# Mutating a nanobody against a HipA N-terminal subdomain protein

The target is a HipA N-terminal subdomain 1 domain-containing protein from Bacteroidota, possibly one domain of it: MLKFVKKLWKPESQQTIHAPQDVSANFKLTWRTLEIGTLSLKDGKWSFKYSDAFKKQDIIKPLPDFPDIDKVYNSDELYPFFVLRLPGTGQPKVKETIEKEKIDPDNEAELLRRFGKRTIANSFILQYV

The starting binder is a 113-residue nanobody (VHH): QVQLQESGGGLVQPGGSLRLSCAASGTLLSISALGWYRQAPGKERELVASIYGNGDTEYAESVEGRFTISRDNVKNTLYLQMNSLKPEDTAMYYCRDEFYGSWGQGTQVTVSS

The two are predicted to dock like this:
């Protein structure tokens, strides 16, 4: 009883008692007007695949991180190509946003949704769908 | 990470020519999209020319017909051939890997009589 009561009194951003078993998310990766592919999370597994639009063009070559345009990439961890979009959660303004918006700081998909659209590291746009 | 180094800038008279070079170190330049940008004093950095993985190029209207972007994938080097230079072309010139957003340190081009 006391353990449940202490857990329930934690800030909402740290609640772990939700009923949902799985976190699911989809993101569209674009460069300028070209759709590159889709980043997905399901059952703790990240996946990436190129779009049909990307496969039909020859102006832009495949990303070095994903050299096979026909492959569906799967990983238990977020790919390094996307990790650089995650914010430093210790930064004051990021911390304030996480608390105000009730974002789970341990949920990479929520962090990507809120903070990961743009990065100074490259020109791709990652749009939550 | 890609590290980029521009060279070839300098002082030149109007109507003159320069060829800028951008060399990558450590990692091969992205072959999908590369660009030259310039920034004149007090102005924002602007795109001058782009080259894509299939060899297609794009130019700012102000330089089309005078500037040529190219690359040598064997030497891992991006070039900007600048002909018929004008005082308005005076700026710090930067190369950029558009996929990873890497910038060089810049090379100064000054066109004056």

Residues are numbered sequentially along each chain, not by an antibody scheme. The target site consists of W31, on a strand, and the loop residues R32, D58 to P64 and I120 to F124. It mixes hydrophobic side chains with charged and polar ones.

Every structure and every effect on binding described here comes from computation, not experiment. Each design is made from, and compared with, the best one so far, called the reference. The first reference is the starting nanobody, which cannot be placed on the target with confidence.

## Design 1: S32→Y

Binder S32, in CDR1, has no dependable contacts to begin with. S32→Y replaces its small side chain with an aromatic ring.

Carrying this mutation, the binder is predicted to attach less firmly. Its position remains uncertain, so no contact explains the drop, and serine stays.

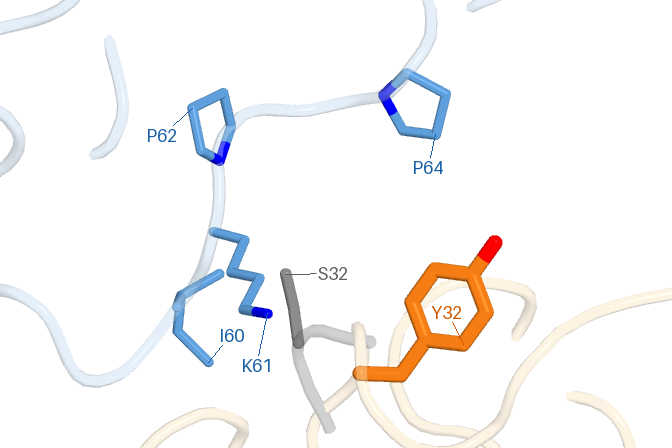
S32→Y near target I60, K61, P62 and P64, with the old side chain in gray, the new one in orange and target residues in blue. Dashes in these pictures mark polar contacts in a single prediction; the description keeps to bonds found in a majority of the models.

## Design 2: S32→D + E98→K

S32→D adds a negative charge to binder CDR1, while E98→K reverses a charge in CDR3. Neither original residue has a known partner on the target.

Relative to the reference, predicted binding is impaired. The model again finds no reliable arrangement, and the loss cannot be assigned to either mutation. Both are dropped.

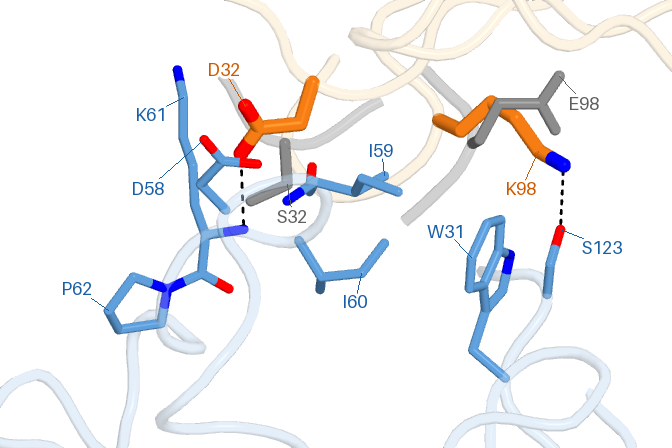
S32→D + E98→K, with target W31, D58 to P62 and S123.

## Design 3: A33→P

Binder A33, at the end of CDR1, likewise has no established contacts. A33→P introduces a ring that restricts the backbone.

Here the computed binding improves greatly. The nanobody now has a well-defined position, with P33 resting against target W31 and I60. Proline's compact, nonpolar ring suits both the flat tryptophan and the branched isoleucine, and its rigidity may help hold CDR1 in shape. This design becomes the reference.

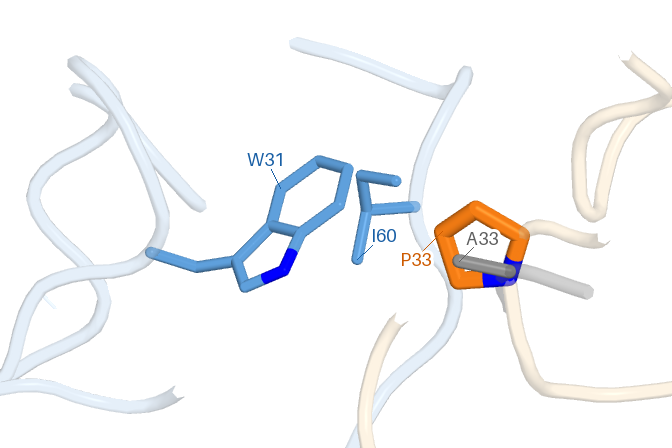
A33→P beside target W31 and I60.

## Design 4: Y52→F

Binder Y52, in CDR2, lies against target I59. Y52→F keeps the ring and removes the hydroxyl.

Given this change, the variant is expected to fall short of the reference in binding. F52 still touches I59, and the tyrosine had no evident hydrogen bond to the target, so the contacts do not explain the loss. Y52 is retained.

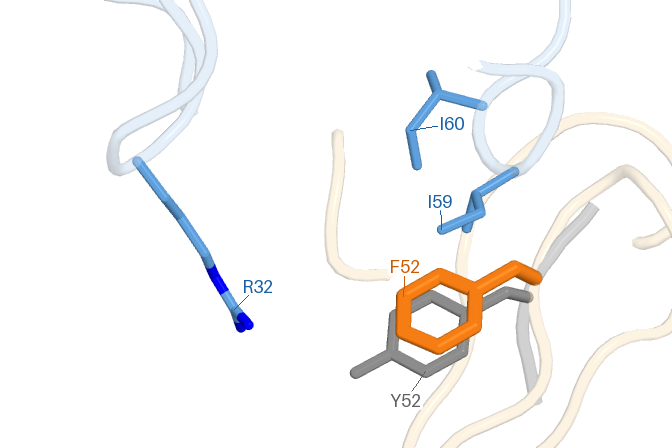
Y52→F, with target R32, I59 and I60.

## Design 5: N54→R + F99→W

Binder N54, in CDR2, touches target D58 and I59 and makes a backbone-to-backbone hydrogen bond with I59. Binder F99, in CDR3, sits among target W31, I60, L63 and F124, with its backbone hydrogen-bonded to S123. The mutations are N54→R + F99→W.

With this pair, the binder is predicted to attach far more firmly. R54 keeps the asparagine's contacts and also reaches target K61, while W99 keeps all the phenylalanine's partners. Nearby, binder D56 comes to rest on I59 and binder G53 loses its backbone hydrogen bond to that residue.

The larger indole may fill the hydrophobic cluster more fully, and arginine brings a long, positive side chain close to acidic D58. The gain cannot be divided between them. Both enter the reference.

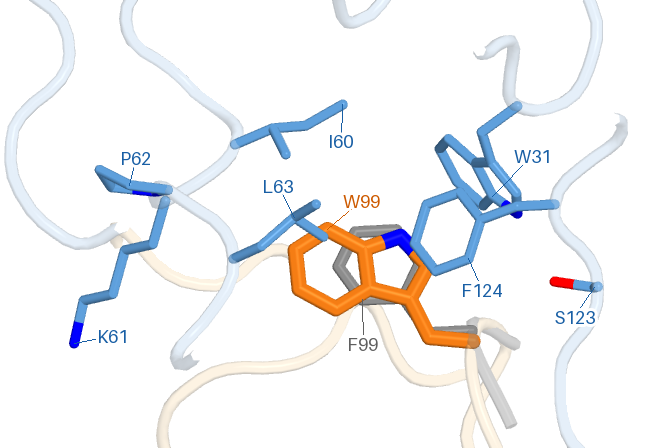
F99→W, with target W31, I60 to L63, S123 and F124.

## Design 6: E98→L + W99→M

Binder E98 forms a salt bridge with target R32, touches W31, and hydrogen-bonds through its backbone to W31 and S123. Its neighbor W99 occupies the hydrophobic cluster. E98→L + W99→M makes both side chains aliphatic.

Against the reference, modelled binding is severely impaired, and the nanobody can no longer be placed reliably. Leucine cannot pair with R32, and flexible methionine lacks the broad face of an indole. Either loss could destabilize the interface, and neither mutation is kept.

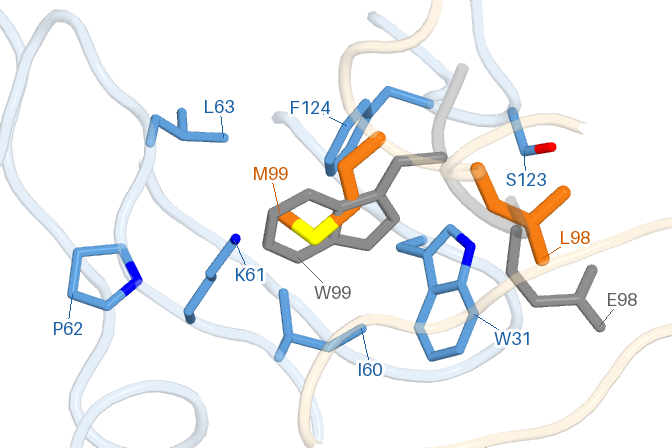
E98→L + W99→M, with target W31, I60 to L63, S123 and F124.

## Design 7: I31→W + W99→Y

Binder I31, in CDR1, leans on target P64, and binder W99 contacts target W31, I60, L63 and F124. I31→W + W99→Y enlarges the first and gives the second a smaller, hydroxyl-bearing ring.

Predicted binding deteriorates sharply, leaving no dependable model of the complex. A tryptophan may be too bulky beside P64, or the tyrosine hydroxyl may fit poorly among nonpolar side chains. The pair does not separate these possibilities, and the reference stands.

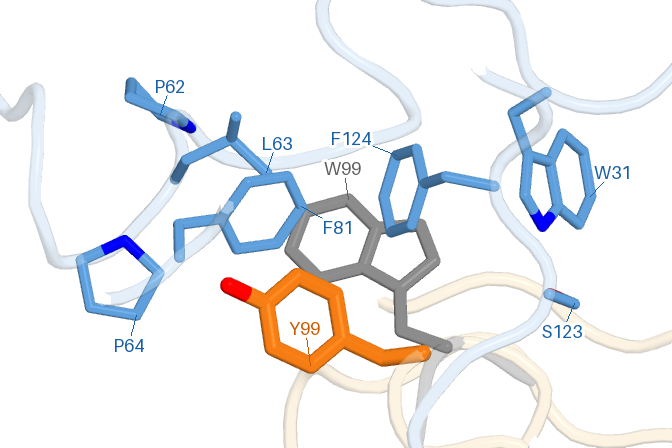
W99→Y, with target W31, P62 to P64, F81, S123 and F124.

## Design 8: P33→K

In the current reference, binder P33 rests on target W31. P33→K substitutes a long, flexible, positively charged side chain.

The variant is expected to fall far short of the reference in binding. As with alanine here, the nanobody's position is uncertain. This suggests that proline's shape or backbone restraint matters, and lysine may also bring an unwelcome charge near target R32. P33 stays.

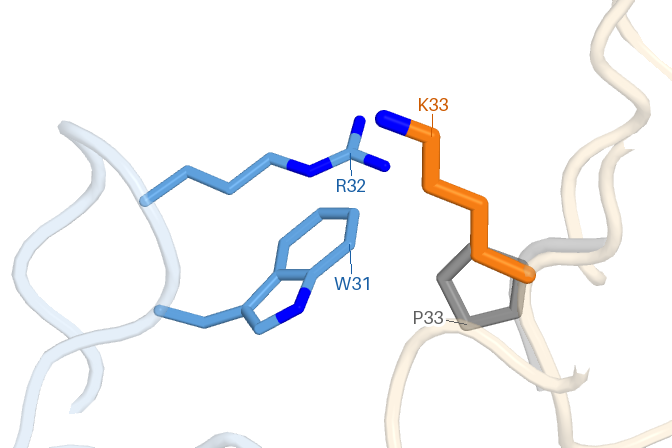
P33→K laid onto the reference pose, with target W31 and R32.

## Design 9: G53→A + R54→F

The backbone of binder G53 hydrogen-bonds to target K61. Binder R54 lies along D58, I59 and K61, with a backbone hydrogen bond to I59. G53→A + R54→F adds a methyl group at one position and an uncharged ring at the next.

Carrying both, the binder is predicted to attach far less firmly. A53 touches K61 and F54 spreads over D58 to K61, but both backbone hydrogen bonds disappear. The added nonpolar contact apparently fails to compensate for the lost backbone pairing or positive charge. The reference is unchanged.

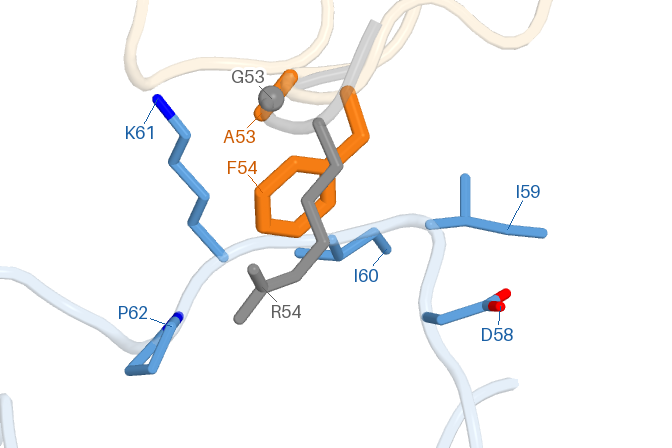
G53→A + R54→F, with target D58 to P62.

## Design 10: S30→T + R54→K

Binder S30, in CDR1, makes a backbone hydrogen bond to target K61, and binder R54 runs along the same target loop. S30→T + R54→K adds a branch to the first and keeps the charge of the second.

Despite the similar chemistry, computed binding is heavily impaired, with no trustworthy placement on the target. Threonine may disturb the CDR1 backbone, or lysine may be a poor substitute for arginine's flat guanidinium group. Without contacts to inspect, the cause stays open. Both are discarded.

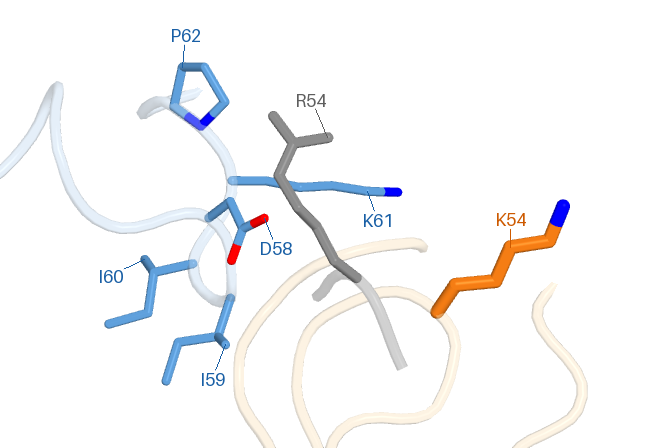
R54→K laid onto the reference pose, with target D58 to P62.

## Design 11: I31→T + G101→L

Binder I31 touches target P64, while binder G101, in CDR3, has no consistent contact. I31→T + G101→L makes the first smaller and more polar and gives the second a hydrophobic side chain.

This time predicted binding improves. T31 preserves the contact with P64, and L101 settles against target N122 and S123. Leucine plausibly helps by covering surface that glycine cannot reach, although threonine may contribute too. This design becomes the reference.

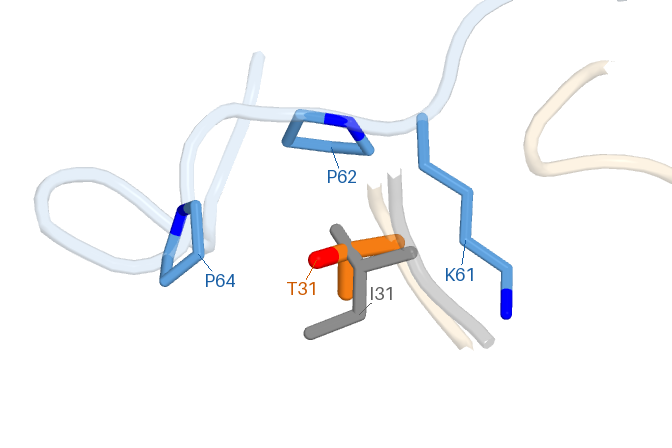
I31→T, with target K61, P62 and P64.

## Design 12: R54→N + W99→M

In this reference, binder R54 shows a salt bridge with target D58 alongside its earlier contacts. Binder W99 still sits among target W31, I60, L63 and F124. R54→N + W99→M restores the original asparagine and replaces the indole with a flexible chain.

The variant is expected to bind far more weakly than the reference. N54 hydrogen-bonds to D58 but loses the salt bridge, the K61 contact and the backbone bond to I59. M99 keeps its backbone bonds to S123 but no longer reaches L63.

Elsewhere, binder P33 gains contact with I60 and G53 regains its backbone bond to I59. However, binder S30, Y52 and D56 lose their links to K61, I60 and I59, respectively. Weaker charge pairing and a less well-filled cluster could both contribute, so R54 and W99 remain.

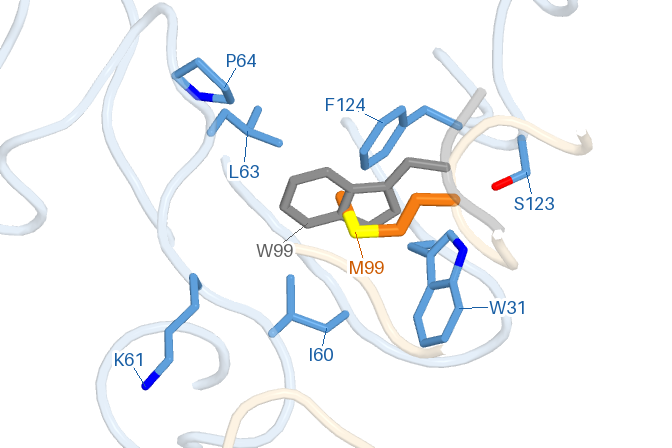
W99→M, with target W31, I60, K61, L63, P64, S123 and F124.

## Design 13: G53→D + D56→V

Binder G53 now only grazes target I59 and K61, and binder D56 rests on I59. G53→D + D56→V moves a negative charge along CDR2 and leaves valine in its place.

With these mutations, the binder is predicted to attach much less firmly. D53 touches I60 and K61 and hydrogen-bonds to the K61 backbone, and V56 stays on I59. Binder R54 gains contact with I60, but S30 loses its hydrogen bond to K61. A side chain at 53 may crowd this region, though the contacts do not clearly account for so large a loss. Neither mutation is carried forward.

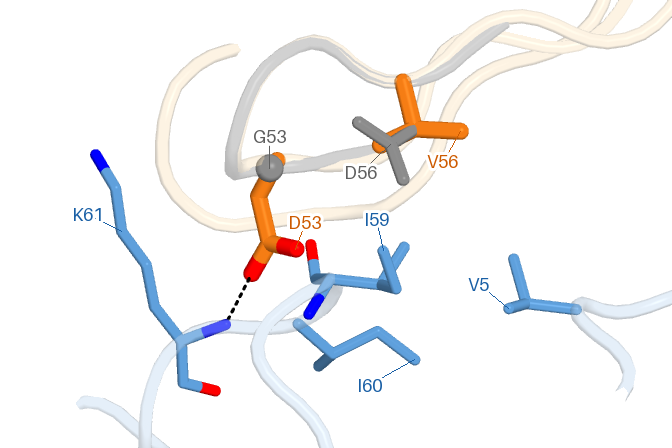
G53→D + D56→V, with the old binder laid onto the new pose and target V5, I59, I60 and K61 drawn.

## Design 14: L28→T

Binder L28, in CDR1, makes no sustained contact with the target. L28→T makes it smaller and more polar.

Relative to the reference, modelled binding is essentially unchanged. T28 also stays clear of the target, which probably explains the indifference. The reference keeps L28.

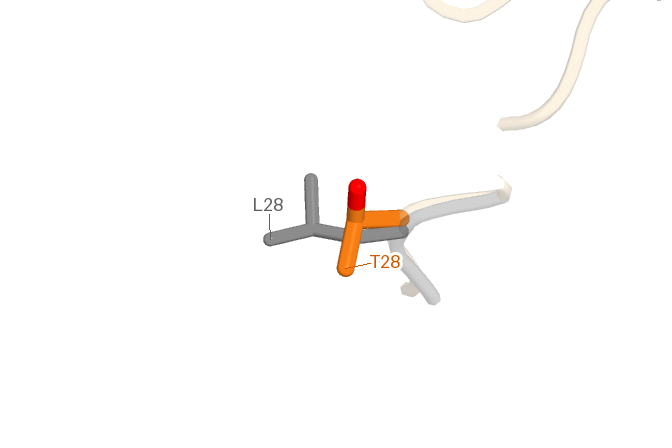
L28→T, with no target residue close enough to be drawn.

## Design 15: Y52→D + G53→W

Binder Y52 lies against target I59 and I60, and binder G53 just brushes I59 and K61. Y52→D + G53→W trades the ring for a charge and puts a large side chain next to it.

Predicted binding deteriorates steeply, and the nanobody's position becomes uncertain. Aspartate is a poor match for isoleucines, and tryptophan may not fit where glycine sat. Either could be responsible, and both are dropped.

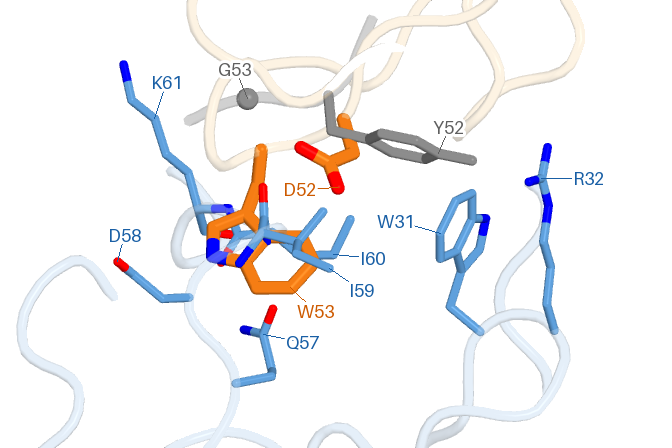
Y52→D + G53→W laid onto the reference pose, with target W31, R32 and Q57 to K61.

## The final design

The best design overall is design 11, carrying I31→T + A33→P + N54→R + F99→W + G101→L: QVQLQESGGGLVQPGGSLRLSCAASGTLLSTSPLGWYRQAPGKERELVASIYGRGDTEYAESVEGRFTISRDNVKNTLYLQMNSLKPEDTAMYYCRDEWYLSWGQGTQVTVSS

It is predicted to bind far better than the starting nanobody, and its interface is modelled with confidence.

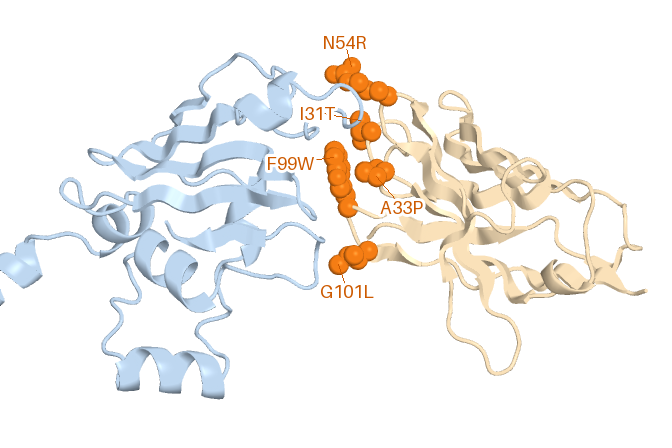
The whole final complex, with the target in pale blue, the binder in pale orange and side chains that differ from the start as orange spheres.

## What this target wants from a binder

The predictions favor a compact, rigid proline at binder position 33, against target W31. This is the only single mutation that produces a gain.

In binder CDR3, they favor a large aromatic at 99, preferably tryptophan, among target W31, I60, L63 and F124, with its backbone bonded to S123. Acidic E98 pairs with target R32, while Y100 touches N122 and L101 covers N122 and S123.

Along target D58 to K61, the favored binder has tyrosine at 52 against the isoleucines, glycine at 53, and arginine at 54 for a salt bridge to D58 and backbone pairing with I59. Binder D56 rests on I59, S30 bonds to K61, and a modest side chain such as threonine at 31 meets P64.

The predictions argue against lysine at binder 33, phenylalanine at 52 and tyrosine at 32. Designs that add a side chain at 53 or replace E98, R54 or W99 also fare worse, although that evidence comes entirely from paired mutations.